Interviewer: The target is a phage head closure protein from Sphingomonas, possibly just one domain of it: MPLRPGDLRQRVTIQEVSETLNAGGGKTKAWNDVATVWAQVTPSSGGEAFAQGVARNTQFYKVLIRYRAGVTPRNRMVWNGQPLNIRTCSDPDGTREALQMMAESGSPEPA

The starting binder is a nanobody of 118 residues, numbered sequentially along the chain: QVQLVEYGGGSVQAGGYLRLSCVASGSTFPIDEMGWYRQAPGKERELVASIYIEGGTYYADSVKGRFTISRDNAKNTVYLQMNSLKPEDTAVYYCAAIPDTPDGRRYWGQGTQVTVSS

Structure prediction before any mutation:
């Protein structure tokens, strides 16, 4: 899907998790900022109904950014202070122009 | 608006090395991604390596461990150190850059020839 001028009007921050061992042998997680990029953020219908096995209010978003290598569902995004958990990443045209993601708010953070 | 000038191409023997550089000018915005593509005769242009303003990198499998990309953000300059060169690395190498703007167009240099003889 080609990007058009003005389509990307939101700012999102991509984060990555880091883990360190604590003194008890467990893991401490932290989210670190990787990049802040221009994005299109669009609510996706039907996501709340599909999440029936999880007792929470969730909203799915389609997030479109300029193509960027290294973004996976292990990352998350922050948009307007709200964490968005990345569920899928794809290059819709295979041309390395755009990265399309489906992201979920209000769910538990990925491991 | 963004102009890219490549330096450092040339001819070397197999096993040799070259260092490419590319200077971006004319952008009023930070350059988010800079990178190197290459095109051999009769083949499609392919991404070789890229680097983001935050330091993240990508390498094509064919060059991992042999090529190193780096950048100087203050000079809007990207570098490609090419070691252990092989004849299959022969191509025109193009610099590319994407400013951090909503329309995010990729800009291209005119290319520099790299020739690796066996």
């Amino acid at each position: 899907m080609p990007l058009r001028p003005g389509d990307l009007r939101q700012r999102v921050t991509i984060q990555e998790v880091s883990e360190t061992l604590n003194a008890g042998g467990g893991k401490t997680k932290a989210w670190n900022d990787v990049a802040t990029v221009w994005a299109q953020v669009t609510p996706s219908s039907g996501g709340e109904a599909f999440a029936q096995g999880v007792a929470r209010n969730t909203q799915f978003y389609k997030v479109l950014i300029r193509y960027r290598a290294g973004v996976t569902p292990r990352n998350r995004m922050v948009w307007n202070g709200q964490p968005l958990n990345i569920r899928t990443c794809s290059d819709p045209d295979g041309t390395r122009e755009a990265l399309q993601m489906m992201a979920e708010s209000g769910s538990p953070e990925p491991a | 608006q963004v102009q890219l000038v490549e330096y450092g191409g040339g001819s070397v023997q197999a096993g040799g090395y070259l260092r490419l550089s590319c200077v971006a000018s004319g952008s009023t915005f930070p350059i988010d991604e800079m990178g190197w593509y290459r095109q051999a005769p009769g083949k499609e242009r392919e991404l070789v390596a890229s680097i983001y303003i935050e330091g993240g990198t990508y390498y094509a499998d064919s060059v991992k461990g042999r090529f190193t990309i780096s950048r100087d953000n203050a000079k809007n300059t990207v570098y490609l150190q090419m070691n252990s060169l092989k004849p299959e690395d022969t191509a025109v190498y193009y610099c590319a850059a994407i400013p951090d703007t909503p329309d995010g167009r990729r800009y291209w240099g005119q290319g520099t020839q790299v020739t690796v003889s066996s």

Where does it sit?

Designer: Against arginine-rich strands and loops. The binder's D32 and E54 form salt bridges with target R68, which Y52 also leans on, and Y58 meets target A69. In CDR3, I98 touches target R66, D100 pairs with R11, and P102 rests on W38. All structures and outcomes here are computed, not measured.

Interviewer: The first candidate combines Y52V and R106D. Is that enhancing, neutral or detrimental?

Designer: Strongly detrimental, by prediction. Y52 in CDR2 lies against target R68, while R106 in CDR3 only grazes target E97. The candidate has no reliable pose. Losing the ring or placing an acid near E97 could each be responsible. The starting design remains the incumbent.

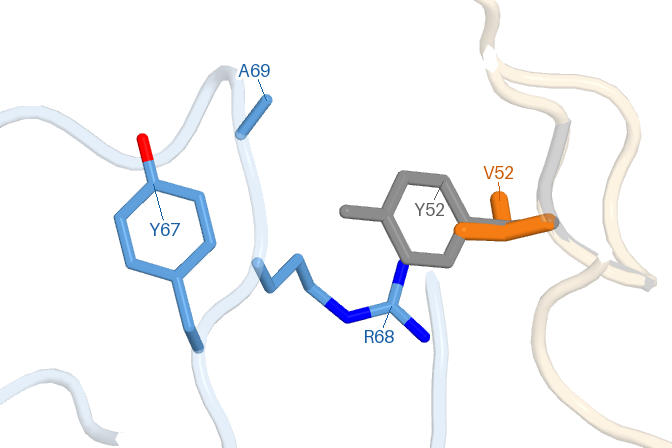
Y52V laid onto the earlier pose near target Y67, R68 and A69, with the old side chain gray, the new one orange and the target blue. These views use one predicted model apiece and draw its polar contacts as dashes; some don't hold up in repeat predictions, and the text doesn't count them.

Interviewer: Would Y58E be preferred over the incumbent?

Designer: Yes, it is predicted to bind better. Glutamate keeps this CDR2 position's contact with target A69 and adds a salt bridge to R96. That plausibly outweighs the loss of the bridge between binder D32 and target R68. Y58E is carried forward.

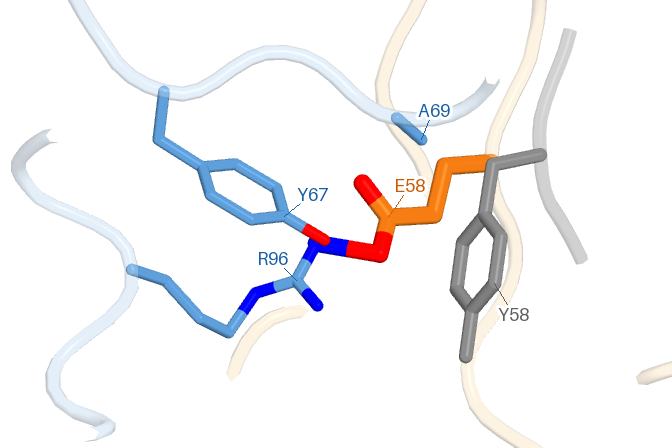
Y58E with target Y67, A69 and R96.

Interviewer: Is Y52V alone going to bind worse?

Designer: Yes, far worse in the prediction. In the incumbent, the tyrosine lies along target R68 and hydrogen-bonds to the backbone of A69. Valine is short and has no hydroxyl, which may be why no convincing pose emerges.

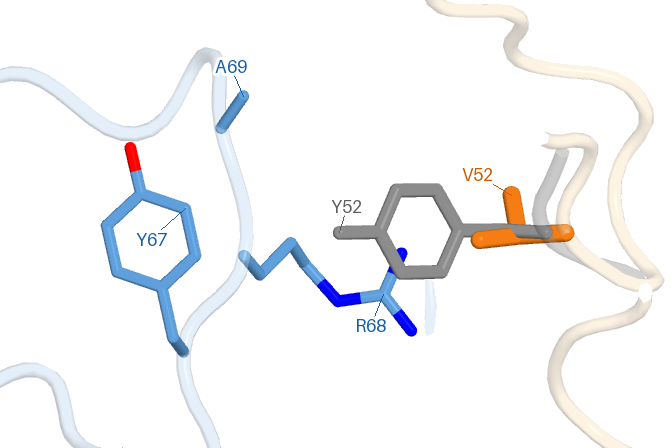
Y52V with target Y67, R68 and A69.

Interviewer: Any binding benefit from G104K?

Designer: None, it is a large predicted liability. This CDR3 glycine just brushes target R66, and with lysine the placement becomes uncertain. A positive charge beside that arginine is a possible cause.

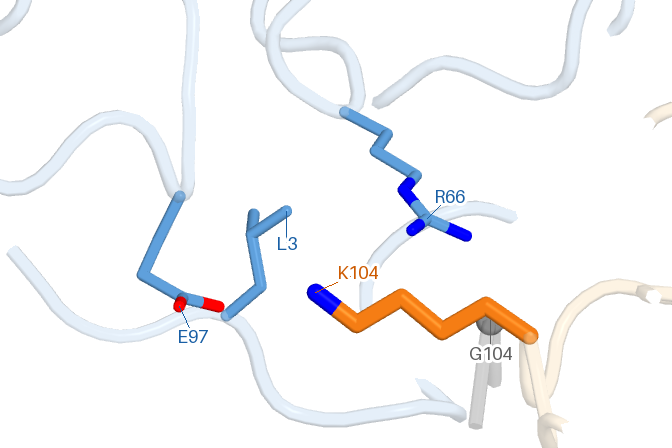
G104K with target L3, R66 and E97.

Interviewer: How would you classify I98E?

Designer: As detrimental to predicted affinity. Glutamate keeps the isoleucine's contact with target R66 and even adds a salt bridge to it, so the contacts don't explain the decline. A new charge pair need not be a net gain.

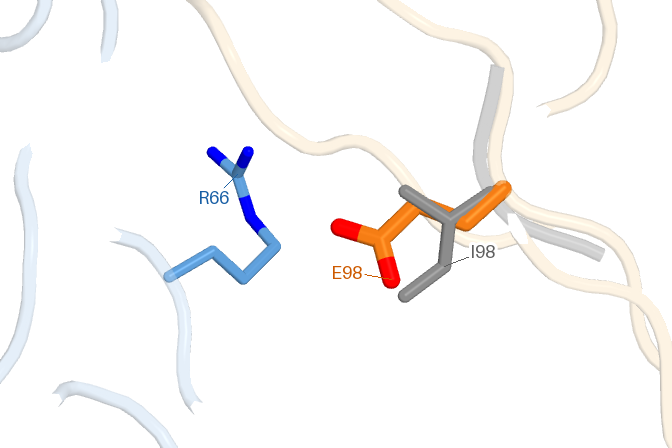
I98E with target R66.

Interviewer: Would D100E be preferred?

Designer: No, the incumbent is expected to bind better. Its aspartate pairs with target R11 and hydrogen-bonds to W38. Glutamate keeps the charge but gives no dependable pose, suggesting that one extra carbon upsets the fit.

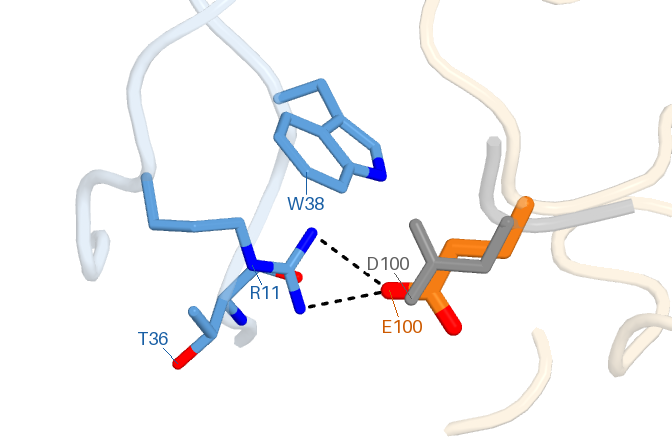
D100E with target R11, T36 and W38.

Interviewer: Does Y52G bind worse?

Designer: Yes, the modelled binding is much worse. Glycine removes the side chain that meets target R68 and the A69 backbone, and the pose is again unresolved. Together with valine, this suggests the position needs tyrosine's reach, its hydroxyl or both.

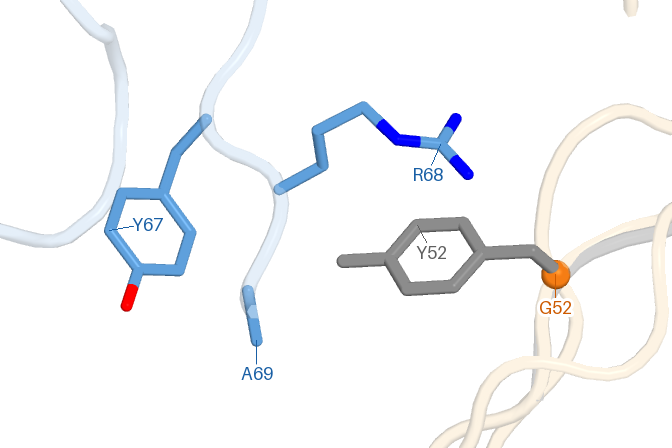
Y52G laid onto the earlier pose near target Y67, R68 and A69.

Interviewer: Is anything gained from D100W?

Designer: No, a heavy loss is predicted, with no trustworthy pose. Tryptophan is much bulkier than the aspartate that engages target R11 and W38, and it cannot form the salt bridge. Either difference could matter.

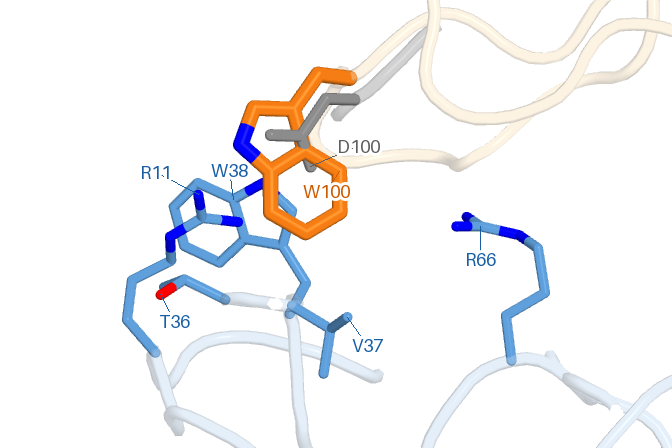
D100W laid onto the earlier pose near target R11, T36, W38 and R66.

Interviewer: Is G104F enhancing, neutral or detrimental?

Designer: Enhancing, by prediction. Where glycine hardly reaches target R66, phenylalanine nestles against L3, R4, P5, L8 and R66. Binder D32 gains salt bridges to target R66 and R68, and E33 to R66, although D100 loses its hydrogen bond to W38 and D103 its contact with P5. The ring probably suits a largely nonpolar patch that lysine does not. G104F joins Y58E in the incumbent.

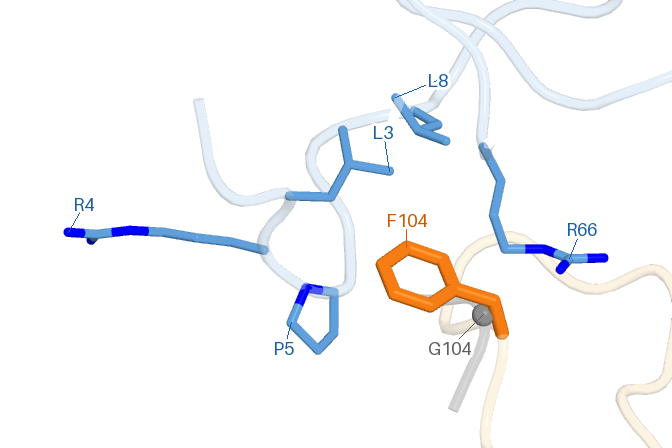
G104F with target L3, R4, P5, L8 and R66.

Interviewer: Would P102Y together with F104G be preferred?

Designer: No, the incumbent is predicted to bind far better. The changes remove the proline on target W38 and the ring on the L3 patch, and no clear pose remains. An earlier incumbent holds a pose with G104, so P102Y is a likely contributor, perhaps by reshaping CDR3.

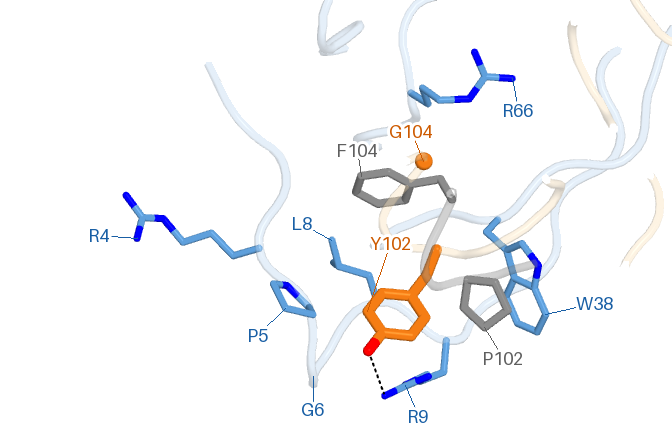
P102Y and F104G with target P5, G6, L8, W38 and R66.

Interviewer: Is T57A with E58W going to bind worse?

Designer: No, predicted binding is about equal. Position 57 only skims target A69 with either side chain. In this incumbent, E58 touches and hydrogen-bonds to target Y67, whereas tryptophan lies against R96. One contact may offset the other, so an acid here seems not to be essential. Neither change is kept.

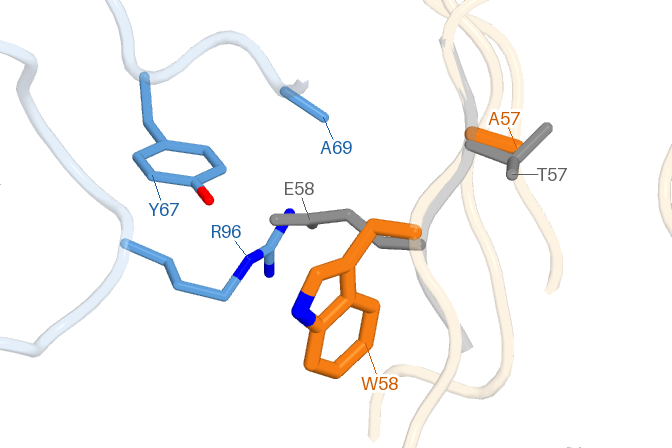
T57A and E58W with target Y67, A69 and R96.

Interviewer: Any benefit from D100L?

Designer: None, it is computed to be a serious liability. Leucine is branched like aspartate but cannot pair with target R11, and no stable placement is found. With glutamate and tryptophan also losing, the position appears to need both short length and negative charge.

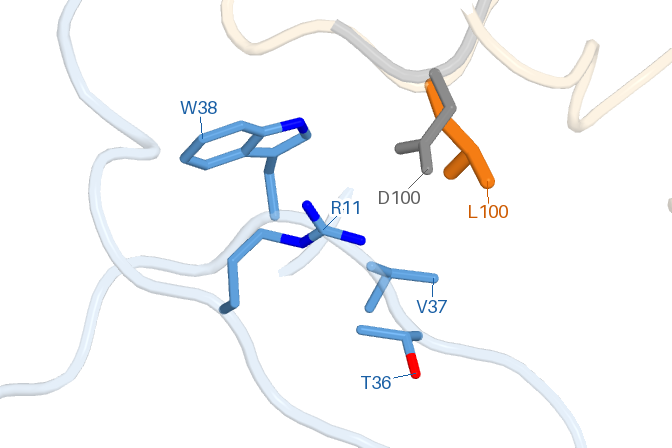
D100L with target R11, T36, V37 and W38.

Interviewer: How do you classify G56R with E58D?

Designer: As enhancing predicted affinity. G56 in CDR2 has no steady contact, but arginine reaches target E16 for a salt bridge, touches G70 and hydrogen-bonds to its backbone. At 58, aspartate trades the Y67 contacts for a salt bridge to target R96. Both match a nearby opposite charge, so the credit can't be divided. Both are carried forward.

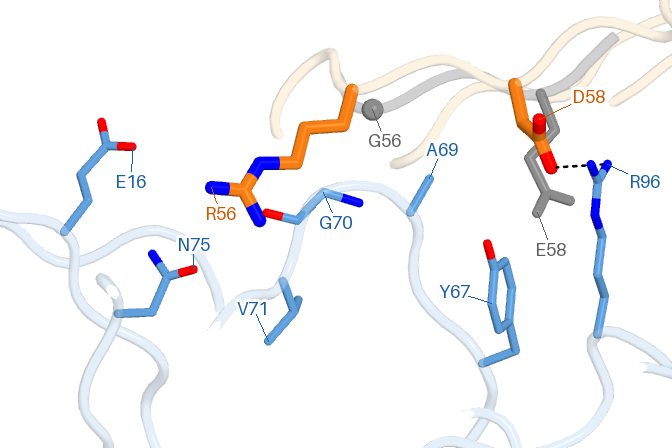
G56R and E58D with target E16, Y67, G70 and R96.

Interviewer: Would I98R be preferred over that incumbent?

Designer: Yes, it is expected to bind better. Arginine keeps the contact with target R66, despite their like charges, and reaches E97 with a salt bridge and a hydrogen bond to its backbone. That nearby acid may explain why arginine helps where glutamate hurts.

Elsewhere, framework L47 meets target R96, Y52 regains its bond to the A69 backbone, and the P99 backbone bonds to R66. Binder D32 and E33 lose their bridges to R66, and F104 its contact with R4. I98R is kept.

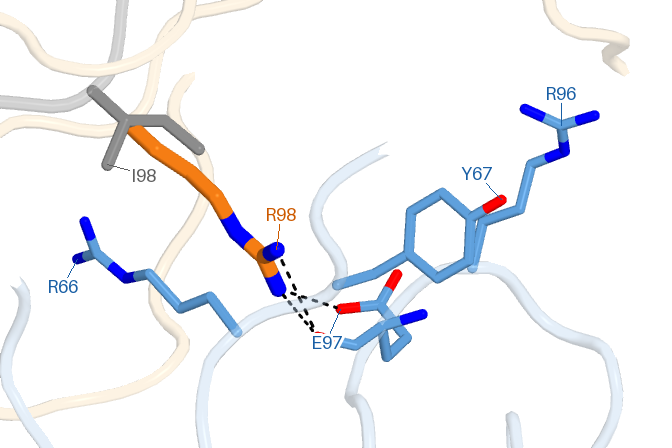
I98R with target R66, Y67, R96 and E97.

Interviewer: Does D58Y with F104G bind worse?

Designer: Yes, it is modelled as worse. Tyrosine touches target R96 but gives up aspartate's salt bridge and its A69 contact. Glycine only brushes R66, vacating phenylalanine's place against target L3, L8, L64, I65, R66 and A98. Binder R98 also loses its hold on E97, and new backbone hydrogen bonds involving R56 and P102 apparently don't compensate. Neither change can be blamed alone.

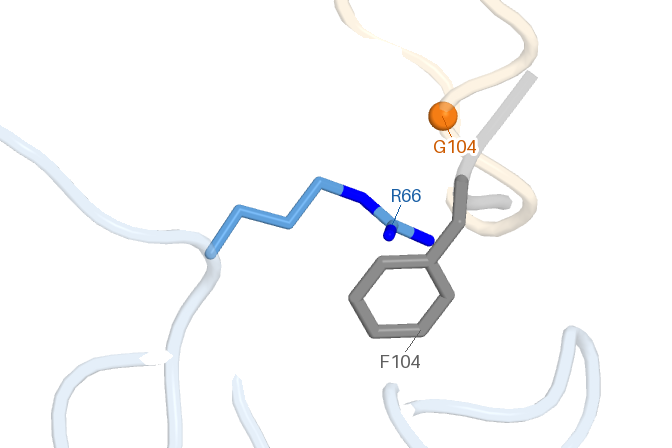
F104G near target R66, with the old binder laid onto the new pose.

Interviewer: Is there a benefit from T101D?

Designer: No, it carries a large predicted penalty. This CDR3 threonine hydrogen-bonds to target R66 through both backbone and side chain, while aspartate merely grazes W38. Binder R98 lets go of E97 and P99 of R66, suggesting that threonine helps hold the surrounding loop in place.

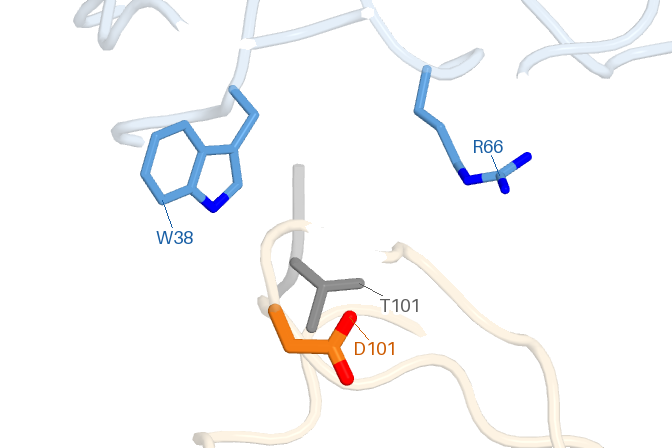
T101D with target W38 and R66.

Interviewer: Is R56G with T101N enhancing, neutral or detrimental?

Designer: Severely detrimental in the prediction, with no credible pose. Glycine removes the arginine that pairs with target E16 and now bonds to the A69 backbone. Asparagine can form hydrogen bonds, but may not reproduce threonine's geometry at R66. Either change could be at fault, and the incumbent stands.

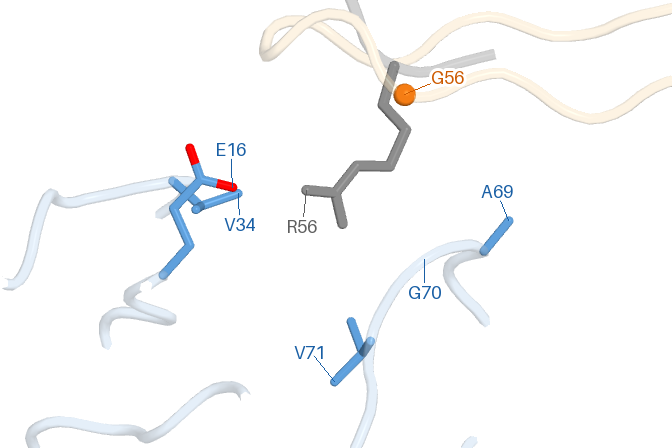
R56G with target E16, V34, A69 and G70.

Interviewer: Which design comes out best overall?

Designer: The one carrying G56R, Y58D, I98R and G104F. It has a confidently modelled interface and is predicted to bind far better than the start: QVQLVEYGGGSVQAGGYLRLSCVASGSTFPIDEMGWYRQAPGKERELVASIYIEGRTDYADSVKGRFTISRDNAKNTVYLQMNSLKPEDTAVYYCAARPDTPDFRRYWGQGTQVTVSS

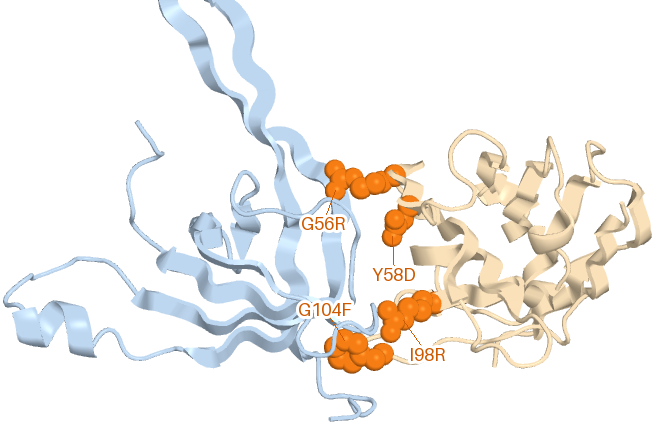
The final complex, with the target pale blue, the binder pale orange and side chains that differ from the start as orange spheres.

Interviewer: So what does this target want from a binder?

Designer: The predictions favor a CDR3 fitted closely around target R66. That means arginine at 98 to reach E97, aspartate at 100 for R11, threonine at 101 to hydrogen-bond to R66, and phenylalanine at 104 against the nonpolar patch around L3 and L8. Proline at 102, against L8 and W38, is probably worth keeping. Binder D103 and R106 add salt bridges to R66 and E97.

In CDR2, they favor tyrosine at 52 along target R68 and, as a pair, arginine at 56 for E16 and aspartate at 58 for R96, though 58 seems more tolerant. Binder D32 and E54 also pair with R68.

They argue against small residues at 52, longer or nonpolar ones at 100, lysine at 104, and acids at 98 or 101. Although this surface is rich in arginine, the predictions reward negative charge only at particular positions, alongside nonpolar contact and positive charges that reach the target's own acids.